User: The target is Transmembrane(S)protein from Candidatus Dojkabacteria.

Target sequence: MKSHLLYFEIDLPHFQTHKIPATIPIMLDIKEILKSYSLNPKNSIVVGSGILNALDLRESNDIDITVRQTTYNRLSKLPEFKIKKTSGSDILTSDTLEIGTSLAVPNHTYSFKELFENSVVIDQVRYIKLELLLDIKKQWDRDKDKKDIKIIEKYLQSN

Starting minibinder: QEELSEENLTEAQFDKLEDEIQAQVDELAEELKKRTGSEGPYSLEELAEAYGRKYGLDPEDFKRRYELYERIVERQR

Folding the sequences together gives this model.
């Protein structure tokens, strides 16, 4: 009877200062997080705004990745991942990661191969190219995407 | 030219196995997408069935190689 209550006691509401040591004010280290799951440039691609963080254009709060089928199958066996149904394919979710085998956007679903062919490696982590991220954000065109569109366009004009 | 085993794999042999498995899974996933309309993810059983269908080969040959790859990756964690 206590098992379902124990789930929510770990995620205490509101001001939970005990989850994270107060002495560690550092950003998510994408490289180290991916390495801890045996994720590398051959088997994984950061597909969200992580490249903006890698280029020091802005901070990113989440790590969205697309992985090969073999990698997805391996990770799905780990207890910290839960399966979340989406309009595209099923994704694995944890506190820090969202993991799929494709990337669904309003007008297209990008395969791992398509993403890989439009990617770059920065500091041993593979990211989709800014040009592709720009196109994806223009397809979503949410308020938060509009800010990122401007950031990316300014960077691409200067580089 | 015998079947690779975990005890005998060098780093270069593992990289080759990984590249071959990844490329083959990518081809099988594309075939499954065309046939089913689904983006995946696909199970080992679905991939092995697609392997047999696409190449006219024994699905168990694919499964054996795939499972060897998985065991090696899991050991490296």
């Amino acid at each position: 009877m206590k098992s379902h209550l124990l789930y929510f006691e770990i995620d205490l509401p509101h001001f939970q200062t005990h989850k994270i040591p107060a002495t560690i004010p550092i950003m998510l280290d994408i490289k180290e997080i991916l390495k801890s799951y045996s994720l590398n440039p051959k088997n994984s691609i950061v597909v969200g705004s992580g490249i903006l963080n890698a280029l020091d254009l802005r901070e990113s709060n989440d790590i969205d990745i697309t992985v090969r089928q073999t990698t997805y199958n391996r990770l799905s066996k780990l207890p910290e991942f839960k399966i979340k149904k989406t309009s595209g394919s099923d994704i694995l979710t944890s506190d820090t990661l969202e993991i799929g085998t494709s990337l669904a956007v309003p007008n297209h679903t990008y395969s791992f191969k398509e993403l890989f062919e439009n990617s770059v490696v920065i500091d041993q982590v593979r990211y989709i190219k800014l040009e592709l991220l720009l196109d994806i954000k223009k397809q979503w065109d949410r308020d938060k995407d509009k800010k990122d569109i401007k950031i990316i366009e300014k960077y691409l004009q200067s580089n | 030219q015998e079947e690779l085993s975990e005890e005998n794999l060098t780093e270069a042999q593992f990289d080759k196995l990984e590249d071959e498995i990844q490329a083959q899974v990518d081809e099988l996933a594309e075939e499954l997408k065309k046939r089913t309309g689904s983006e995946g993810p696909y199970s080992l059983e679905e991939l092995a069935e697609a392997y047999g269908r696409k190449y006219g080969l024994d699905p168990e040959d694919f499964k054996r190689r795939y499972e060897l790859y998985e065991r090696i990756v899991e050991r490296q964690r």

Advisor: All structures and binding effects discussed here are predicted by computation, not measured in a laboratory.

User: How does the binder mutant Y42->L/E70->F/E74->A compare with the start?

Advisor: It ranks far lower, so the start remains the reference. There, the backbone of loop residue Y42 hydrogen bonds to target Q69, while E70 on helix 3 forms a salt bridge with target K77, which E74 only grazes. The mutant cannot be placed reliably on the target. Losing the salt bridge may contribute, but the three effects cannot be separated.

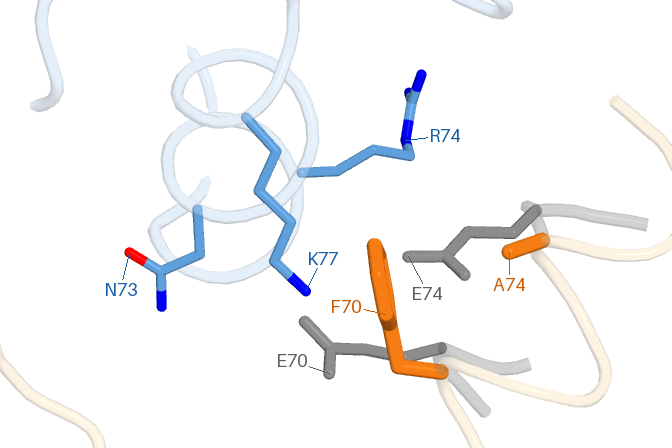
E70->F and E74->A are overlaid on the reference pose near target N73, R74 and K77, with old side chains gray, new ones orange and target residues blue. Only one of the repeated predictions is pictured each time, with dashes for its possible hydrogen bonds; the text goes by what most predictions agree on, which may be fewer bonds.

User: What about A29->G in helix 1?

Advisor: It ranks about level, and the reference keeps A29. Neither alanine nor glycine makes a consistent target contact here, so the methyl group seems to matter little in this pose. Binder Y42 gains packing against target Q69, with no clear benefit.

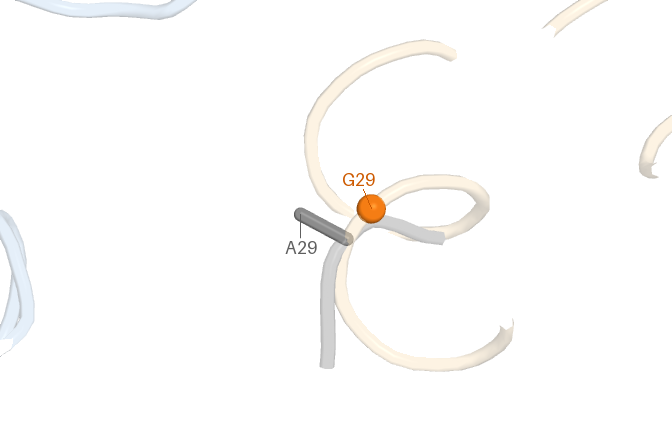
A29->G is shown with no target residue close enough to draw.

User: And E18->Q/P41->A, in helix 1 and the loop after it?

Advisor: The pair ranks lower and is dropped. Binder P41 rests against target Y72 in the reference, whereas E18 has no lasting contact. The mutant has no dependable pose. Alanine offers less surface and rigidity than proline, but the lost charge at position 18 could also be responsible.

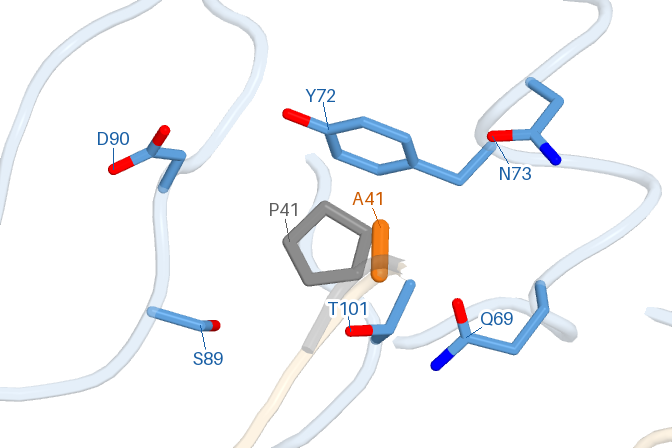
P41->A is overlaid on the reference pose near target Q69, Y72, N73 and D90.

User: How does Q22->Y/Y66->R/R77->S fare?

Advisor: It ranks lower, leaving the reference unchanged. Before mutation, Q22 on helix 1 lies against target R68 and hydrogen bonds to target T70. Y66 on helix 3 packs against that threonine and hydrogen bonds to target N73, while the binder's terminal R77 only brushes the surface. The mutant's placement is uncertain, though disturbing both partners of target T70 is a plausible cost.

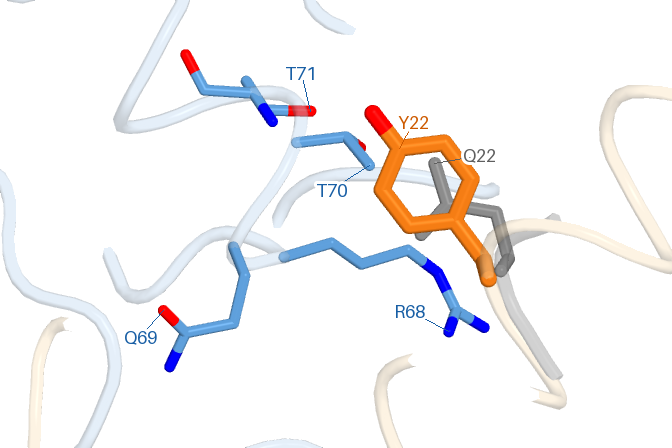
Q22->Y is overlaid on the reference pose beside target R68, Q69, T70 and T71.

User: What does E18->K do alone?

Advisor: This mutant also ranks lower and is set aside. Binder E18 has no steady partner on the target, and the mutant gives no trustworthy pose, so contacts do not explain the result. Both mutants at this position remove a negative charge, which hints at a longer-range electrostatic effect.

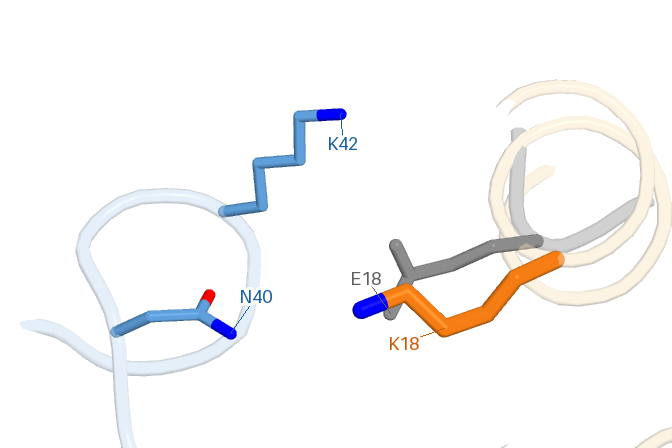
E18->K is overlaid on the reference pose near target N40 and K42.

User: What happens with P41->R in the loop?

Advisor: It ranks far higher and becomes the reference. Proline meets only target Y72, whereas arginine extends along target Y72, N73 and K77. Its reach apparently outweighs having a positive charge near that lysine.

The contacts also shift elsewhere. Binder D26 gains packing against target R68 and a hydrogen bond to the backbone of target Q69, and binder A29 settles against that glutamine. The hydrogen bonds from binder Q22 to target T70 and from the Y42 backbone to target Q69 disappear.

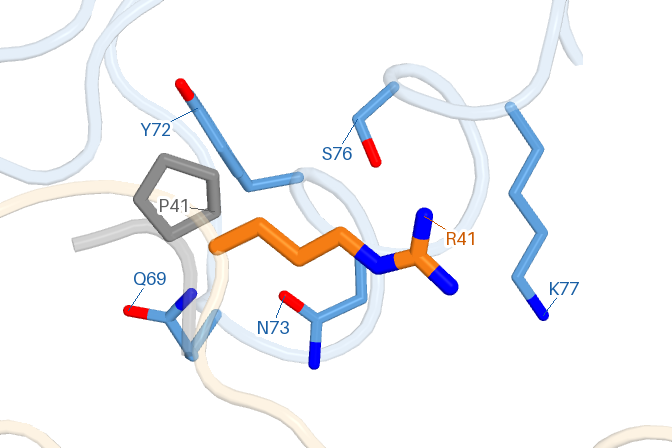
P41->R is shown near target Y72, N73 and K77, with the old binder overlaid on the new pose.

User: What about Q22->E/S38->K/Y66->F?

Advisor: The combination ranks higher, and all three mutations enter the reference. E22 keeps the packing against target R68, adds a salt bridge to it and also rests on target T70. In the loop, K38 only grazes target G88, where serine packs. F66 lacks the hydroxyl that bonds to target N73.

Elsewhere, binder E39 gains a hydrogen bond to target T101, binder E70 loses its salt bridge, and binder R77 nears the like-charged target R74. An acid beside target R68 may drive the gain, but no mutant isolates it.

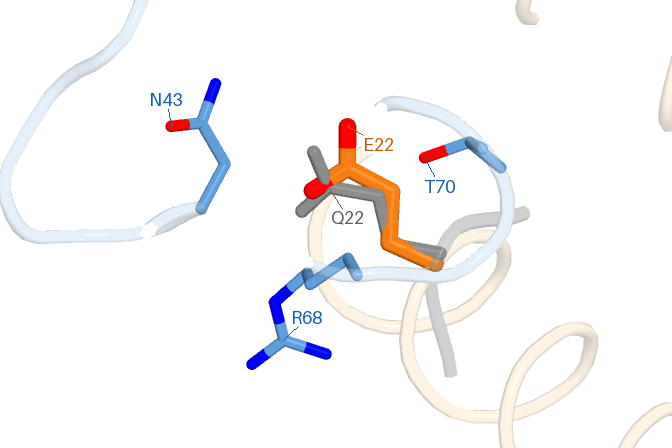
Q22->E is shown with target N43, R68 and T70.

User: And V25->A/F66->Y, in helices 1 and 3?

Advisor: This ranks higher and takes over as the reference. The restored Y66 packs against target T70 and hydrogen bonds to target N73, and binder E70 regains its salt bridge with target K77. A25 gives up most of valine's contact with target Q69 and T70. The returning hydroxyl is an appealing explanation, although a smaller residue at position 25 might also help the helix settle.

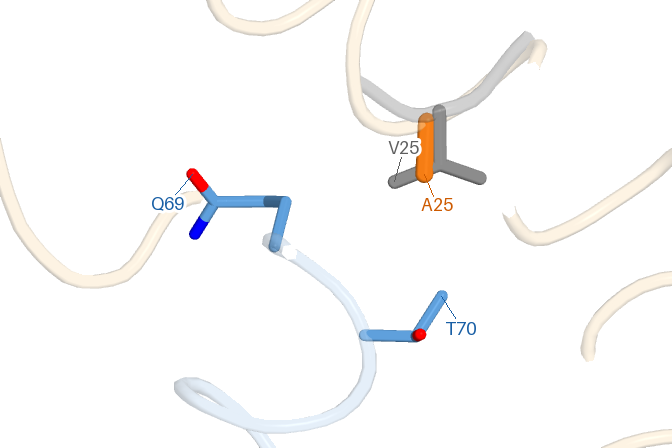
V25->A is shown facing target Q69 and T70.

User: How does the loop respond to K38->Y/R41->P?

Advisor: The mutant ranks far lower, so neither mutation stays. Y38 gains packing and a hydrogen bond with target D90. P41 touches target Y72 and D90, but lacks arginine's contacts with target N73 and K77. Binder E39 also loses hydrogen bonds to target S89, D90 and T101, and new packing elsewhere does not compensate. Given the effect of P41->R alone, its reversal is probably a major cost.

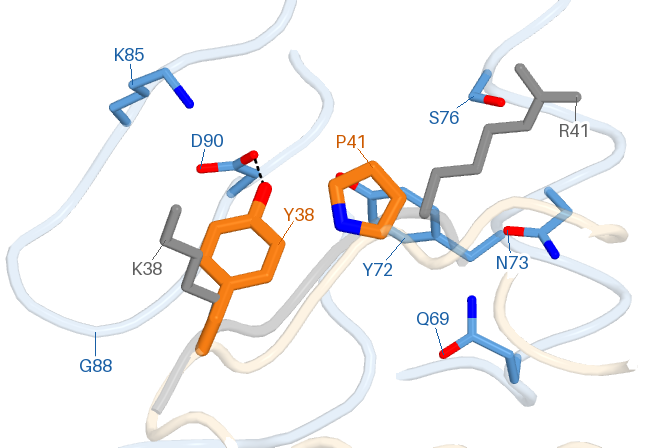
R41->P and K38->Y are shown with target Y72, N73, G88 and D90.

User: Where does E22->Q/K38->S/Y69->E land?

Advisor: Far lower than the reference, which stands. Y69 on helix 3 both packs against and hydrogen bonds to target T70, while glutamate hardly reaches it. Position 22 moves from target R68 and T70 to target Q69, and S38 has no stable contact. Positions 22 and 38 return to residues tolerated earlier, which casts suspicion on losing the tyrosine, though those reversals may share the cost.

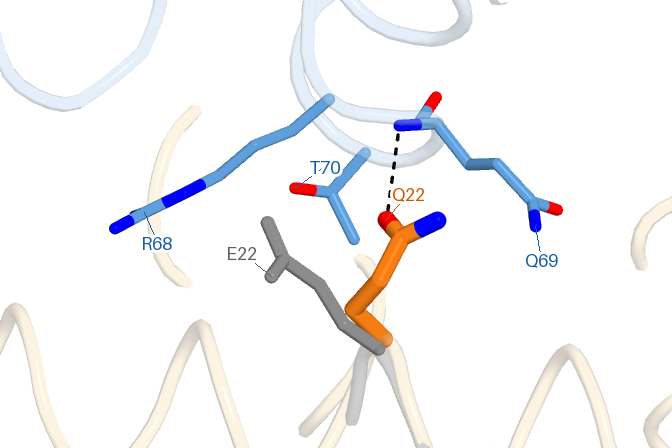
E22->Q is shown near target R68, Q69 and T70, with the old binder overlaid on the new pose.

User: What about Y42->I/E70->K/V73->T?

Advisor: It ranks lower and is not kept. I42 preserves tyrosine's packing against target Q69 and its backbone hydrogen bond to target N73. K70, however, replaces the salt bridge to target K77 with a pairing of like charges, a likely penalty. T73 loses valine's faint contact with target R74, and binder E39 loses hydrogen bonds to target G88, S89 and D90.

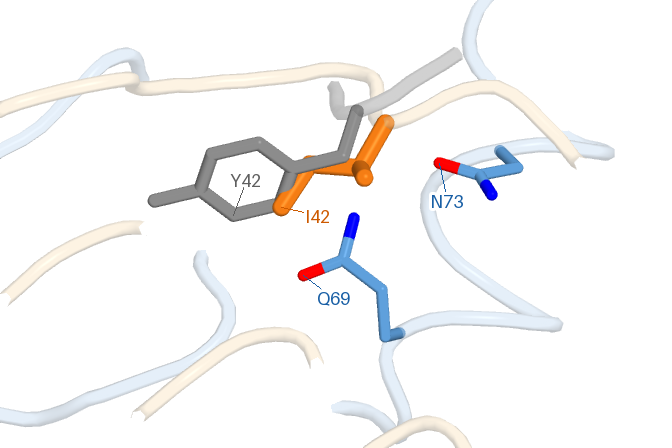
Y42->I is shown beside target Q69 and N73.

User: What does K33->Q in helix 1 do?

Advisor: It ranks lower, so K33 stays. The lysine only skims target S102 and T109, and glutamine makes no regular contact. Binder Y42 also stops packing against target Q69. The effect may be indirect, since such light contacts at position 33 explain little.

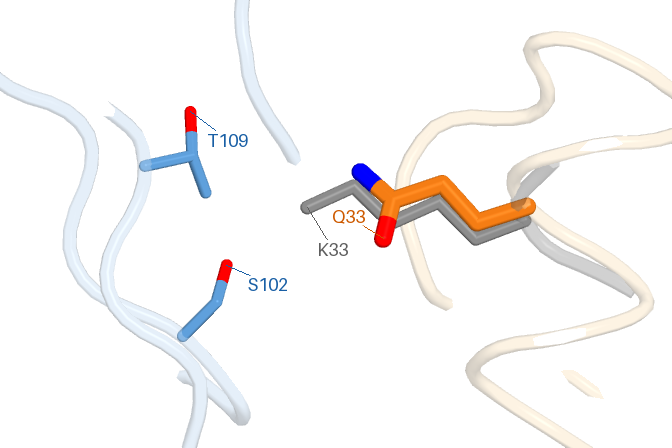
K33->Q is shown near target S102 and T109.

User: And E22->A/Y66->K?

Advisor: That pair ranks far lower and is discarded. Alanine retains little of glutamate's packing against target R68 and T70, and lysine loses tyrosine's contacts with target T70 and N73. Binder V73 and Q76 pick up contacts around target R74, but binder E39 loses its bonds to target G88, S89 and D90. Weakening both helices' hold around target T70 may unsettle the loop too.

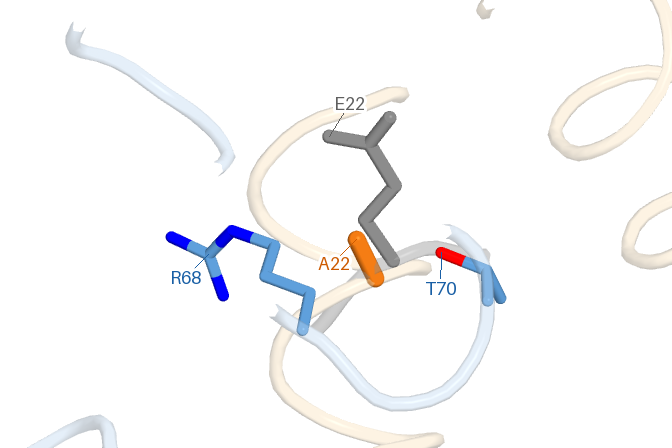
E22->A is shown with target R68 and T70.

User: How does K33->L/E74->W compare?

Advisor: It ranks lower, and the reference holds. W74 on helix 3 lies against target R74 and L78, where glutamate has no steady contact, and binder E39 adds contacts with target T101 and S102. L33 loses lysine's light touch on the target. Added contacts evidently do not guarantee a gain. As K33->Q also ranks lower, losing the lysine may be the cost.

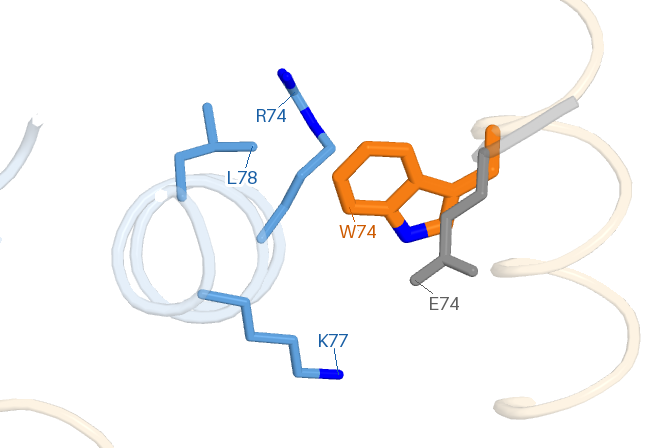
E74->W is shown beside target R74, K77 and L78.

User: What happens with D26->S in helix 1?

Advisor: The mutant ranks far lower, so D26 is retained. Aspartate packs against target R68, forms a salt bridge with it and hydrogen bonds to the backbone of target Q69. With serine, no reliable pose emerges. This single mutation isolates the position and suggests that a short, neutral hydroxyl cannot replace the carboxylate.

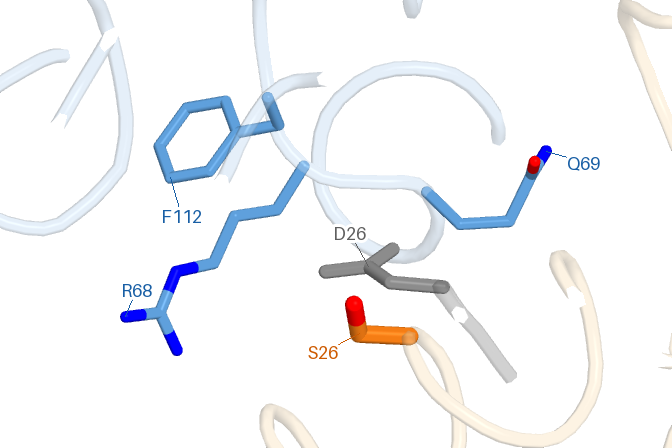
D26->S is shown with target R68, Q69 and F112.

User: What about G40->H/Y42->N/E74->Q?

Advisor: It ranks far lower and is not adopted. In the loop, the G40 backbone hydrogen bonds to target Q69, whereas histidine merely brushes target D90. N42 keeps the backbone bond to target N73 but trades packing against target Q69 for a hydrogen bond. Position 74 has no steady contact either way, and binder E39 loses its bond to target S89. The loop may need glycine's flexibility, though that mutation is not tested alone.

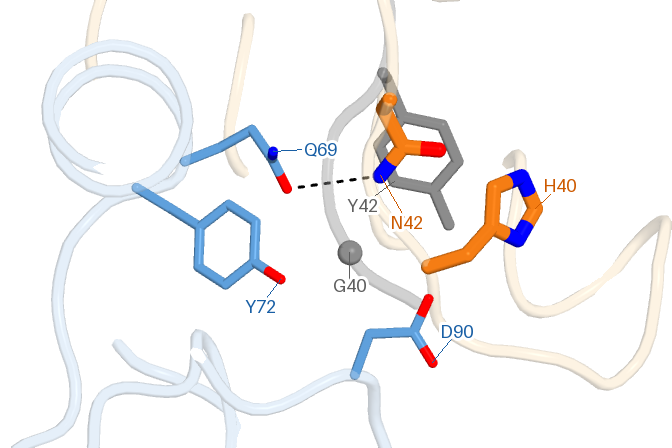
Y42->N and G40->H are shown with target Q69, Y72 and D90.

User: Which design is best overall?

Advisor: The reference carrying Q22->E/V25->A/S38->K/P41->R, with Y66 restored. It ranks far higher than the start, and its interface is predicted with confidence.

Final sequence: QEELSEENLTEAQFDKLEDEIEAQADELAEELKKRTGKEGRYSLEELAEAYGRKYGLDPEDFKRRYELYERIVERQR

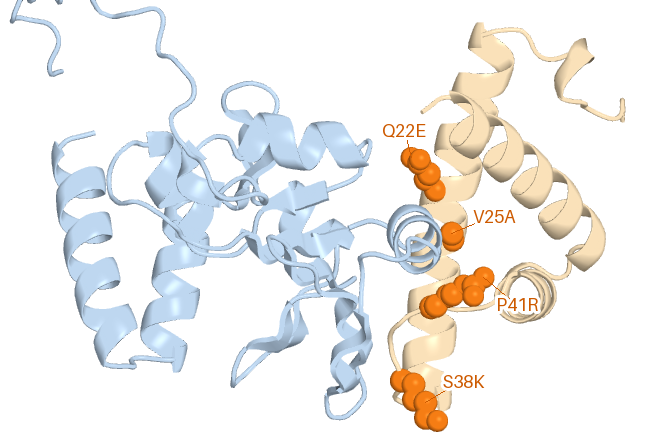
The final complex shows the target in pale blue and the binder in pale orange, with side chains that differ from the start as orange spheres.

User: What does this target want from a binder?

Advisor: The predictions most clearly favor arginine at binder position 41, spanning target Y72, N73 and K77, and aspartate at 26, engaging target R68 and the Q69 backbone. Single mutations also support keeping E18 and K33, for less obvious reasons.

With less certainty, combined mutations favor binder E22 against target R68 and T70, tyrosines at 66 and 69 for packing and hydrogen bonds around target T70 and N73, and an acid at 70 opposite target K77. In the binder's loop, the modelled interface uses E39 to bond with target G88, S89, D90, T101 and S102, the G40 backbone to bond with target Q69, and a hydrophobic side chain at 42 to pack against that glutamine.

The predictions argue against proline at binder position 41 and serine at 26 and, more tentatively, against bulk at 40, an acid at 69, or positive charges at 66 and 70.